Tuning a nanobody against a plasmid stabilization protein

A tryptophan sits on a strand of our target, a plasmid stabilization protein from Bacteroidota. It offers a broad aromatic surface in a site that also includes an acidic stretch of helix and an isoleucine-rich loop.

The target: MARKIIWSNQAQQDRKEILKFWFIKTRSKAYSKILNQQFNYSIKLLQTHPYIGKSTNIEEIKIKIVRDYFLIYKFNEKELIIISLWDSRQDPIQLKELIS

The starting nanobody: QVQLQESGGGVVGPGGSLRLACAFSGRTERLNVIAWFRQTPGEERDFVAAIYWIVGITSYGDFVEGRFTITRDNAKNTVNLQMNFLKPEDTADYYCAARMGPNQGGRYDYWGQGTQVTVSS

Predicted structure:
Amino acid sequence: MARKIIWSNQAQQDRKEILKFWFIKTRSKAYSKILNQQFNYSIKLLQTHPYIGKSTNIEEIKIKIVRDYFLIYKFNEKELIIISLWDSRQDPIQLKELIS
Amino acid sequence: QVQLQESGGGVVGPGGSLRLACAFSGRTERLNVIAWFRQTPGEERDFVAAIYWIVGITSYGDFVEGRFTITRDNAKNTVNLQMNFLKPEDTADYYCAARMGPNQGGRYDYWGQGTQVTVSS
């Protein structure tokens, strides 16, 4: 049985801002569309294989790298909860230290 | 929209300890990361430590080598940096900074004024 995918309010807002940023920057929907497809593909993979993400120093919180973004999530037997998305390259200090 | 104020700096001997605090106020709903940086004159800022405000994930610069601990206090809207086993090389101005949202612009959105840490023999 596949886990139910739950997007937190924070994660929904993060995704909206990320896709808008790339639309404005590139003046085209092309990259935003590809990026959103990659988010959805990764979440579908995590739905059945949630242990593949990187561990953090907080129990239950894991990170999947999707393109240049961290997808921060937690899960149980019934749910996959997408907590946050944020840029993995634009602040290398957090990025490097989160990938152990 | 967010104000940051560092405190706790001072002068200490080698091997000593100091506890820095970063107090923040204003609109904190979108608060993503609080981080500490340090800078010596004529040098670029060095990353010291960061905490992801929502879930408490932490990270540290390589030079920290387990000597510093970043913690949060949600009730007081503060982030603390406990610095132990201080070395003369740790002498610097220490700044806290805040990142809001997913931040695609490459920088922290808000910065404090800094607090001086001096480790002298």

That tryptophan is W86. Numbering runs sequentially along each chain, with no antibody scheme. Each round mutates the template, the best nanobody so far, and the residues a mutated position touches are always the target's. All structures and effects come from comparing computer predictions, and nothing is measured.

Round 1 changes Y to F at position 52 in CDR2, where the tyrosine has no steady target contact. When it is introduced, the predicted complex is about as tight as before, and the template stays. The phenylalanine lies against W86 and L98, while the nanobody's F47 loses contact with I93, so gain and loss may cancel.

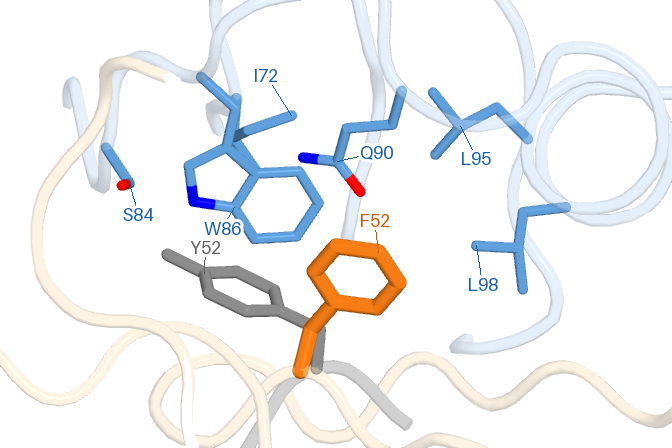
Y to F at position 52 near target W86 and L98, with the old side chain gray, the new one orange and target residues blue. Each close-up shows one of several predicted models, with close polar atoms joined by dashes; a bond that most other predictions lack is treated as absent in the text.

Round 2 changes R to Q at position 30 in CDR1. The arginine rests on Q13 and forms a salt bridge with E17. With glutamine, the nanobody is predicted to bind far less tightly. No reliable pose emerges, plausibly because a neutral amide cannot replace the charge facing the acidic helix.

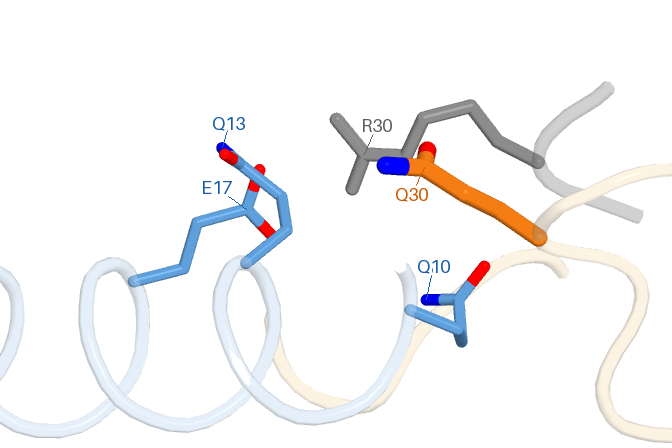
R to Q at position 30, with target Q10, Q13 and E17.

Round 3 changes I to Y at position 57 in CDR2, which nestles against T56, I58 and L98. This mutation strongly disfavors predicted binding. The docking becomes uncertain, and a large polar ring may fit poorly where a compact aliphatic group sat.

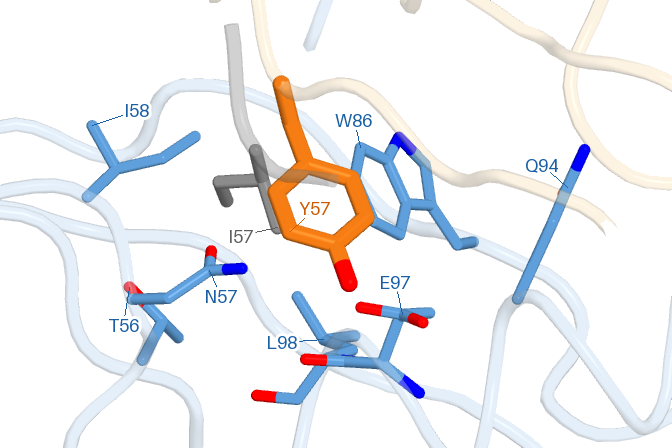
I to Y at position 57, with target T56, I58 and L98.

Round 4 changes G to H at position 56, a CDR2 glycine that grazes I58. When histidine is introduced, the predicted complex is weaker. Its geometry is unsettled, but the loop may need glycine's small size or backbone freedom.

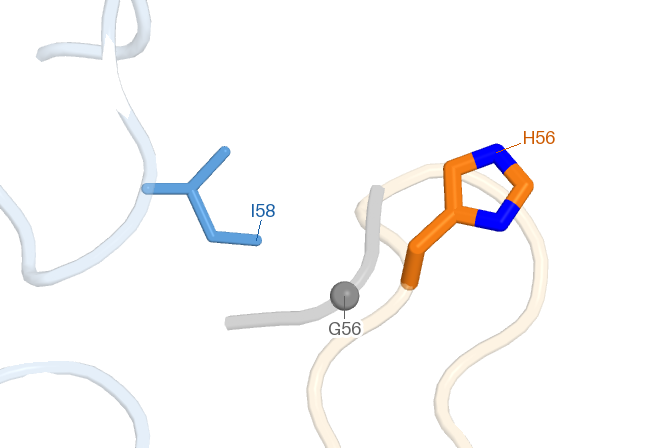
G to H at position 56, beside target I58.

Round 5 changes T to L at position 58 in CDR2, which hydrogen bonds to N57 through both backbone and side chain. With leucine, the nanobody is predicted to bind about as tightly, and the template is unchanged. Leucine only brushes N57. Elsewhere, the nanobody's R30 gains a hydrogen bond to Q10, perhaps compensating, and its F47 leaves I93.

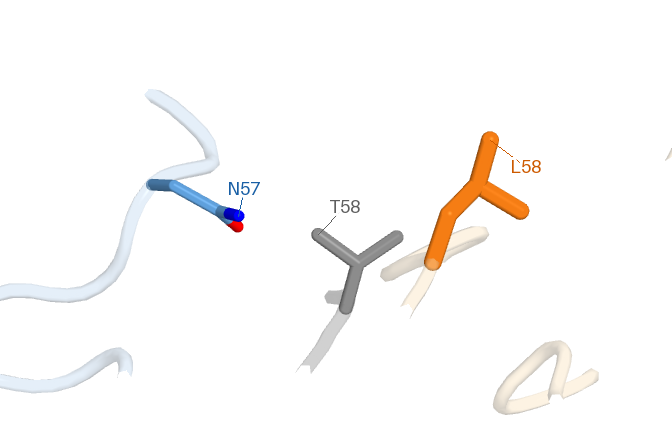
T to L at position 58, beside target N57.

Round 6 changes Y to L at position 108 in CDR3, a hydrogen bond partner of D91. The substitution disfavors binding in the prediction. There is no dependable pose to inspect, though leucine's lack of a hydroxyl is a likely cause.

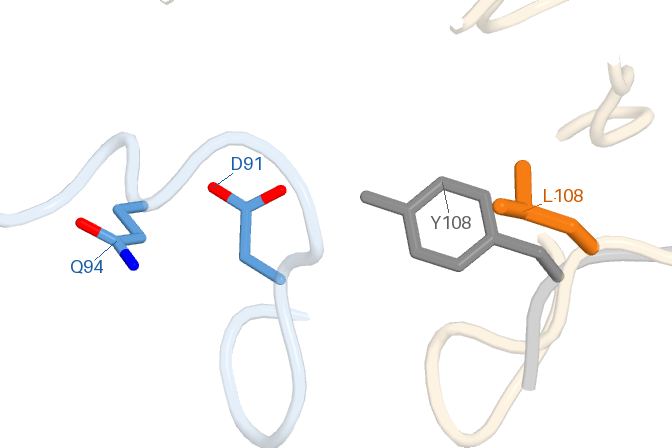
Y to L at position 108, with target D91 and Q94.

Round 7 makes three CDR3 mutations: R to S at position 99, P to R at position 102 and Y to R at position 108. R99 and Y108 both engage D91, while P102 sits against D14, E17, I18 and W86 and bonds backbone to backbone with D87. When these are introduced, the predicted complex is much weaker. It has no clear pose, and no single mutation can be blamed.

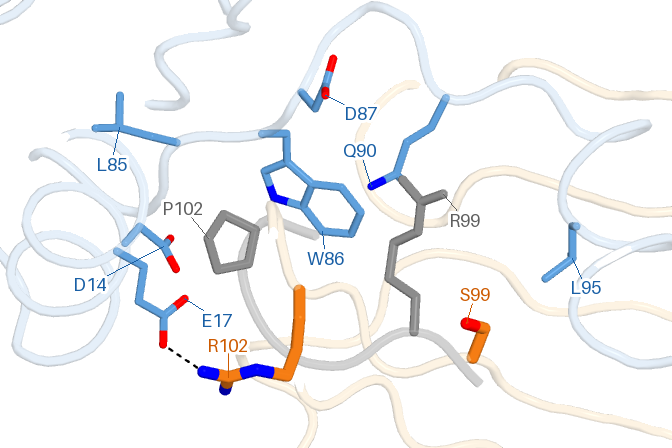
P to R at position 102 and R to S at position 99, with target D14, E17, W86 and D87.

Round 8 combines A to S at position 50 in CDR2 with G to L at position 101 and G to R at position 106 in CDR3. A50 has no lasting contact, G101 skims D14 and E17, and G106 skims Q90. With this set, the nanobody is expected to bind far less tightly. Its placement is uncertain, and large side chains replacing glycines may crowd CDR3.

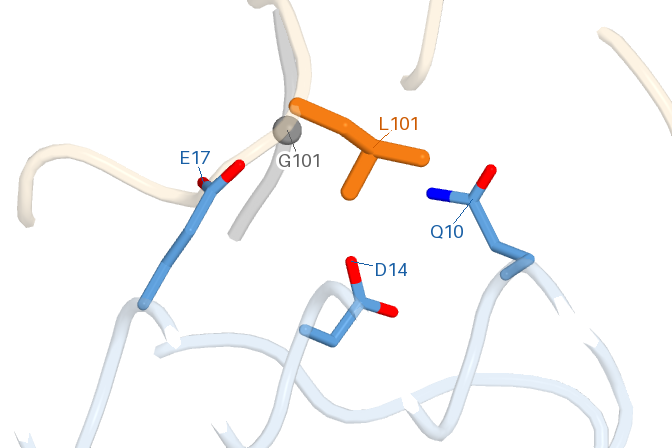
G to L at position 101, overlaid on the template's pose, with target Q10, D14 and E17.

Round 9 combines V to L at position 33 in CDR1 with R to T at position 99 and Q to Y at position 104 in CDR3. V33 has no steady contact, R99 forms a salt bridge with D91, and Q104 leans on F21. Together these mutations favor predicted binding, and this becomes the template. L33 reaches L95, T99 lightly touches Q90, and Y104 spreads across D87, R89, Q90 and P92. The nanobody's R30 also gains a hydrogen bond to Q10, and its N103 gains one to the E17 backbone. Broader packing may outweigh the lost salt bridge, but the credit belongs to the set.

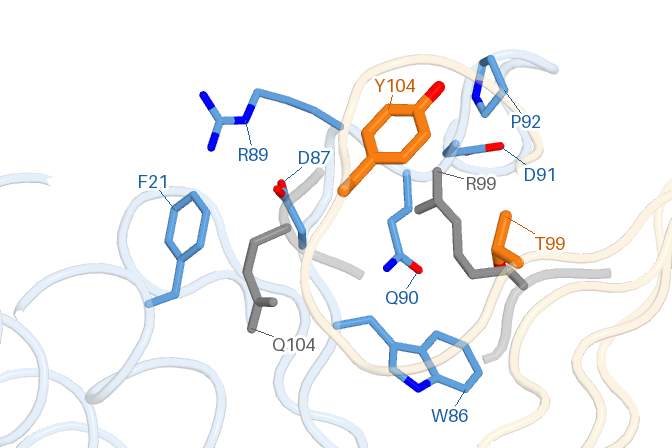
Q to Y at position 104 and R to T at position 99, with target F21, D87, R89, Q90, D91 and P92.

Round 10 changes G to S at position 101, whose backbone now hydrogen bonds to Q90. When serine is introduced, the predicted complex is far weaker. The pose is unresolved, suggesting that this turn cannot accommodate even a small side chain.

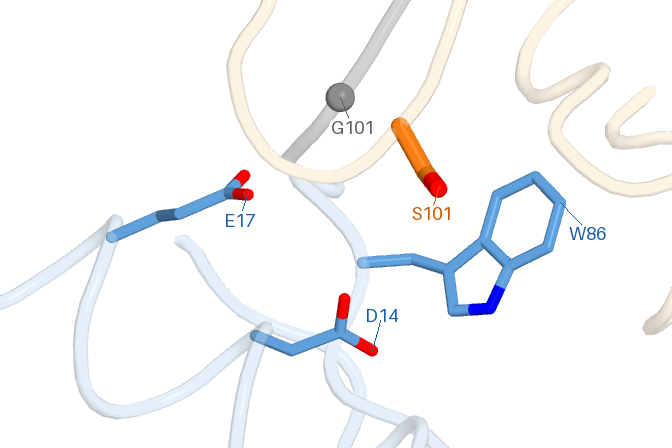
G to S at position 101, with target D14, E17 and W86.

Round 11 combines R to Y at position 30, T to L at position 99 and P to K at position 102. R30 now pairs with both D14 and E17 and touches Q10 and Q13. T99 grazes Q90, and P102 packs against the acidic helix while bonding to D87 and Q90. With these, predicted binding is much less tight. No convincing pose remains, and losing the arginine alone might suffice, given round 2.

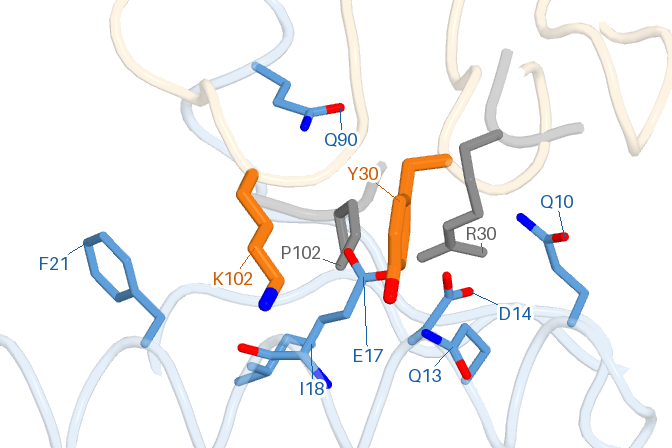
P to K at position 102 and R to Y at position 30, overlaid on the template's pose, with target Q13, D14, E17 and I18.

Round 12 changes only P to L at position 102, the proline against D14, E17 and I18. This strongly disfavors modelled binding and leaves the pose in doubt. Leucine is also nonpolar, so what matters is probably the compact ring, which may hold the backbone ready for D87 and Q90.

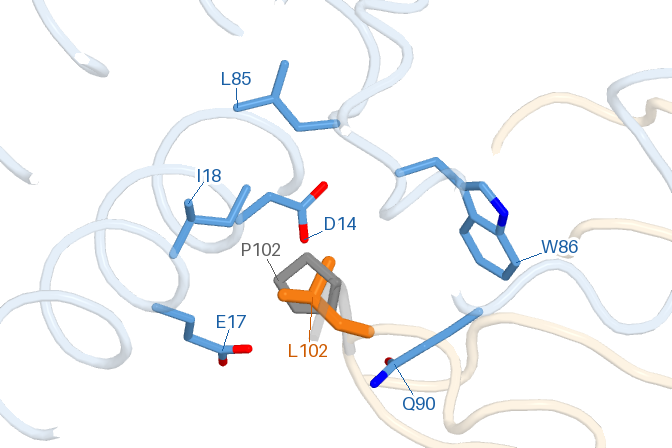
P to L at position 102, with target D14, E17, I18, W86 and Q90.

Round 13 changes T to I at position 58, the partner of N57. When isoleucine is introduced, the predicted complex is far weaker, with no trustworthy pose. Losing the hydroxyl cannot be the whole reason, since leucine was tolerated on the earlier template. The contacts do not explain the difference.

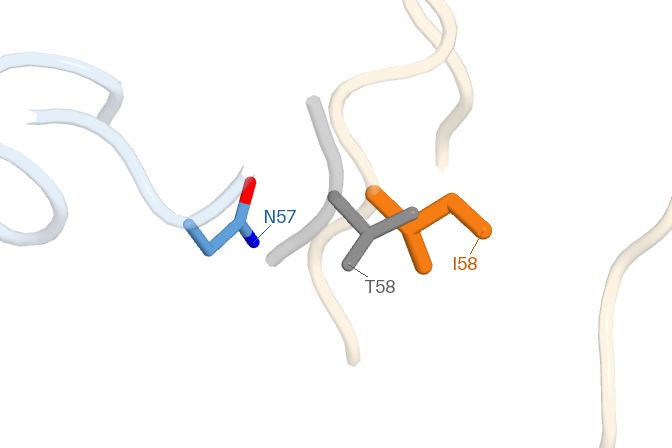
T to I at position 58, beside target N57.

Round 14 combines P to R at position 102, N to D at position 103 and Y to N at position 104. The proline meets the acidic helix, N103 touches F21 and bonds to E17 and Q90, and Y104 covers D87, R89, Q90 and P92. With all three, the nanobody is predicted to bind far less tightly. The docking is unclear and the causes inseparable, though every variant lacking P102 has fared badly.

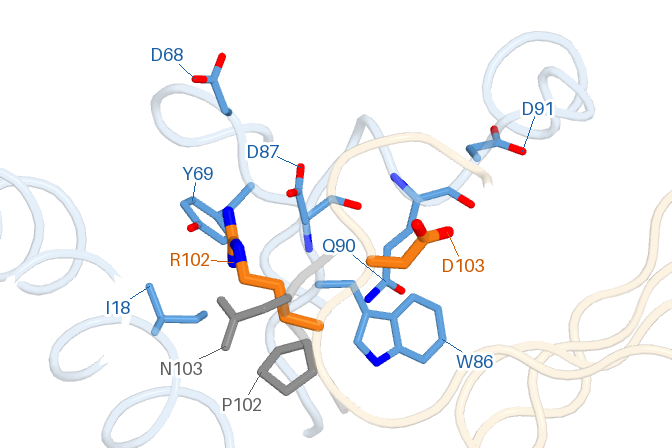
P to R at position 102 and N to D at position 103, overlaid on the template's pose, with target I18, W86, D87 and Q90.

Round 15 changes N to P at position 32 in CDR1, which lies on W86 and hydrogen bonds to Q90. The mutation heavily disfavors predicted binding, and no firm pose appears. Proline lacks the side-chain amide and may also distort the loop.

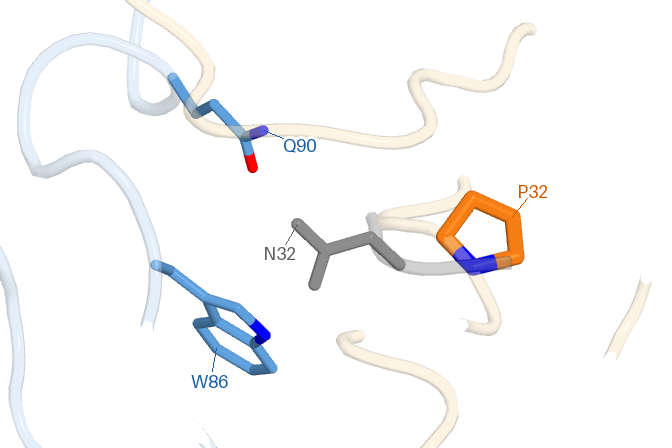
N to P at position 32, overlaid on the template's pose, with target W86 and Q90.

Round 16 changes V to A at position 55 in CDR2, which packs against I83. When alanine is introduced, the computed complex is much weaker. The pose is uncertain, but a lone methyl is probably too short to cover this hydrophobic patch.

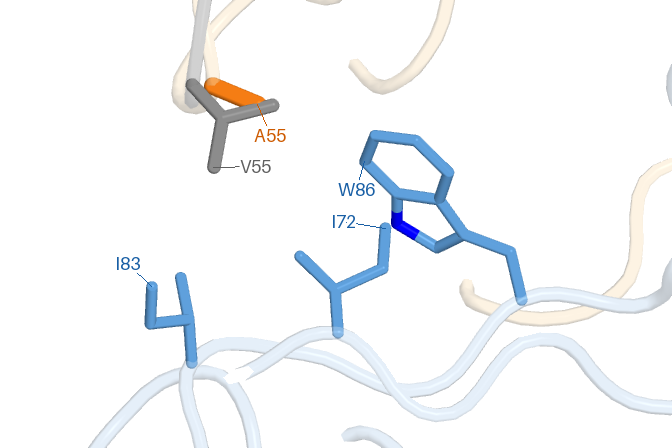
V to A at position 55, overlaid on the template's pose, with target I72, I83 and W86.

Round 17 changes Y to Q at position 52, where the tyrosine now rests on W86 and L95. With glutamine, the nanobody is predicted to bind more tightly, and the mutation joins the template. Q52 keeps the W86 contact, and the nanobody's V55 gains one with I72. Phenylalanine made little difference earlier, so a slimmer, flexible side chain may be what lets CDR2 settle.

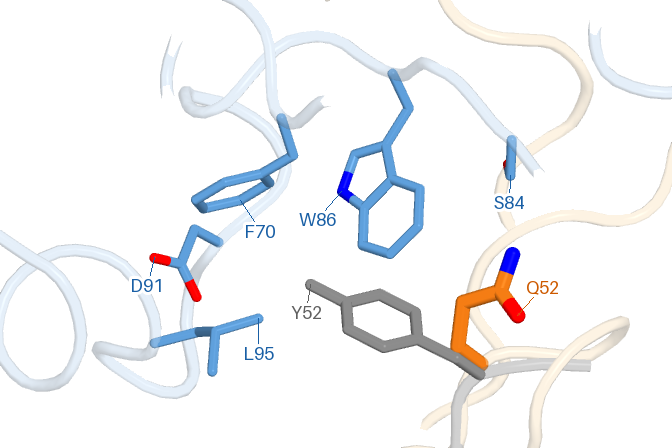
Y to Q at position 52, with target S84, W86 and L95.

Round 18 changes G to D at position 56, which lies just against I58. This sharply disfavors predicted binding and gives no reliable pose. As with histidine, the side chain may crowd the loop or restrict its backbone.

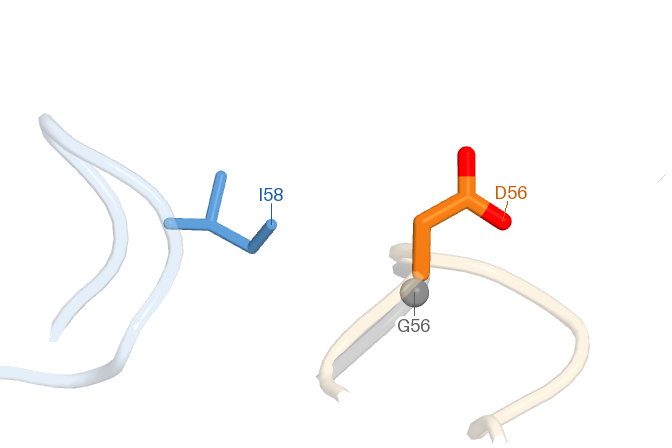
G to D at position 56, beside target I58.

Round 19 changes G to H at position 105 in CDR3, a glycine with no steady target contact. When histidine is introduced, the predicted complex is far tighter, and the mutation is kept. H105 merely brushes F21, too little to explain the gain. Elsewhere, the nanobody's F47 reaches P92, its Q52 hydrogen bonds to S84, and its V55 moves from I83 to I61, so the effect may be indirect.

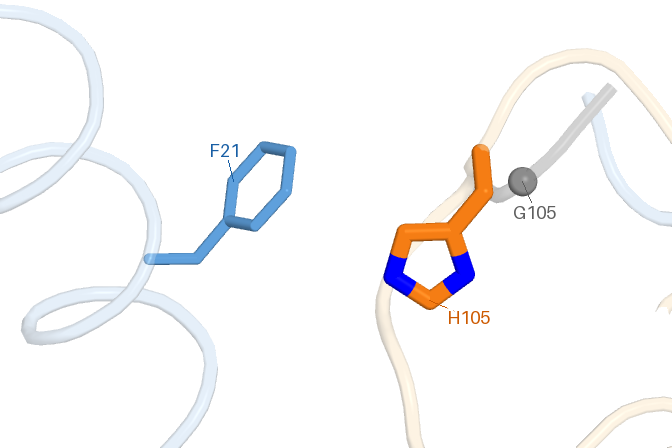
G to H at position 105, beside target F21.

The best design carries the mutations of rounds 9, 17 and 19. It has a confidently modelled interface and is predicted to bind far better than the start.

Its sequence: QVQLQESGGGVVGPGGSLRLACAFSGRTERLNLIAWFRQTPGEERDFVAAIQWIVGITSYGDFVEGRFTITRDNAKNTVNLQMNFLKPEDTADYYCAATMGPNYHGRYDYWGQGTQVTVSS

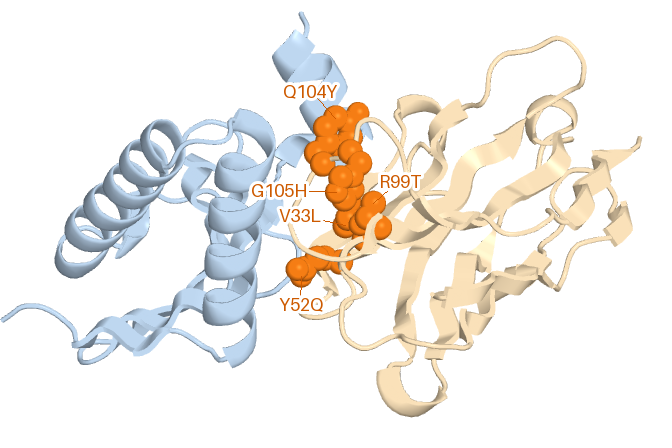
The final complex, with the target pale blue, the nanobody pale orange and side chains that differ from the start as orange spheres.

Against this target, the predictions favor a positive charge at nanobody position 30, facing D14 and E17, and glycine followed by proline at 101 and 102, with backbone bonds to D87 and Q90. Around the target's W86 and Q90, they favor asparagine at 32, glutamine at 52 and a hydrogen-bonding tyrosine at 108. L33, T99 and Y104 are supported as a group, and histidine is favored at 105. The target's hydrophobic patch around I61 and I72 suits valine at 55 and isoleucine at 57, with threonine at 58 bonding to N57.

The predictions argue against removing the charge at 30, adding side chains at 56 or 101, replacing P102, shrinking 55, or placing proline at 32, tyrosine at 57 or isoleucine at 58.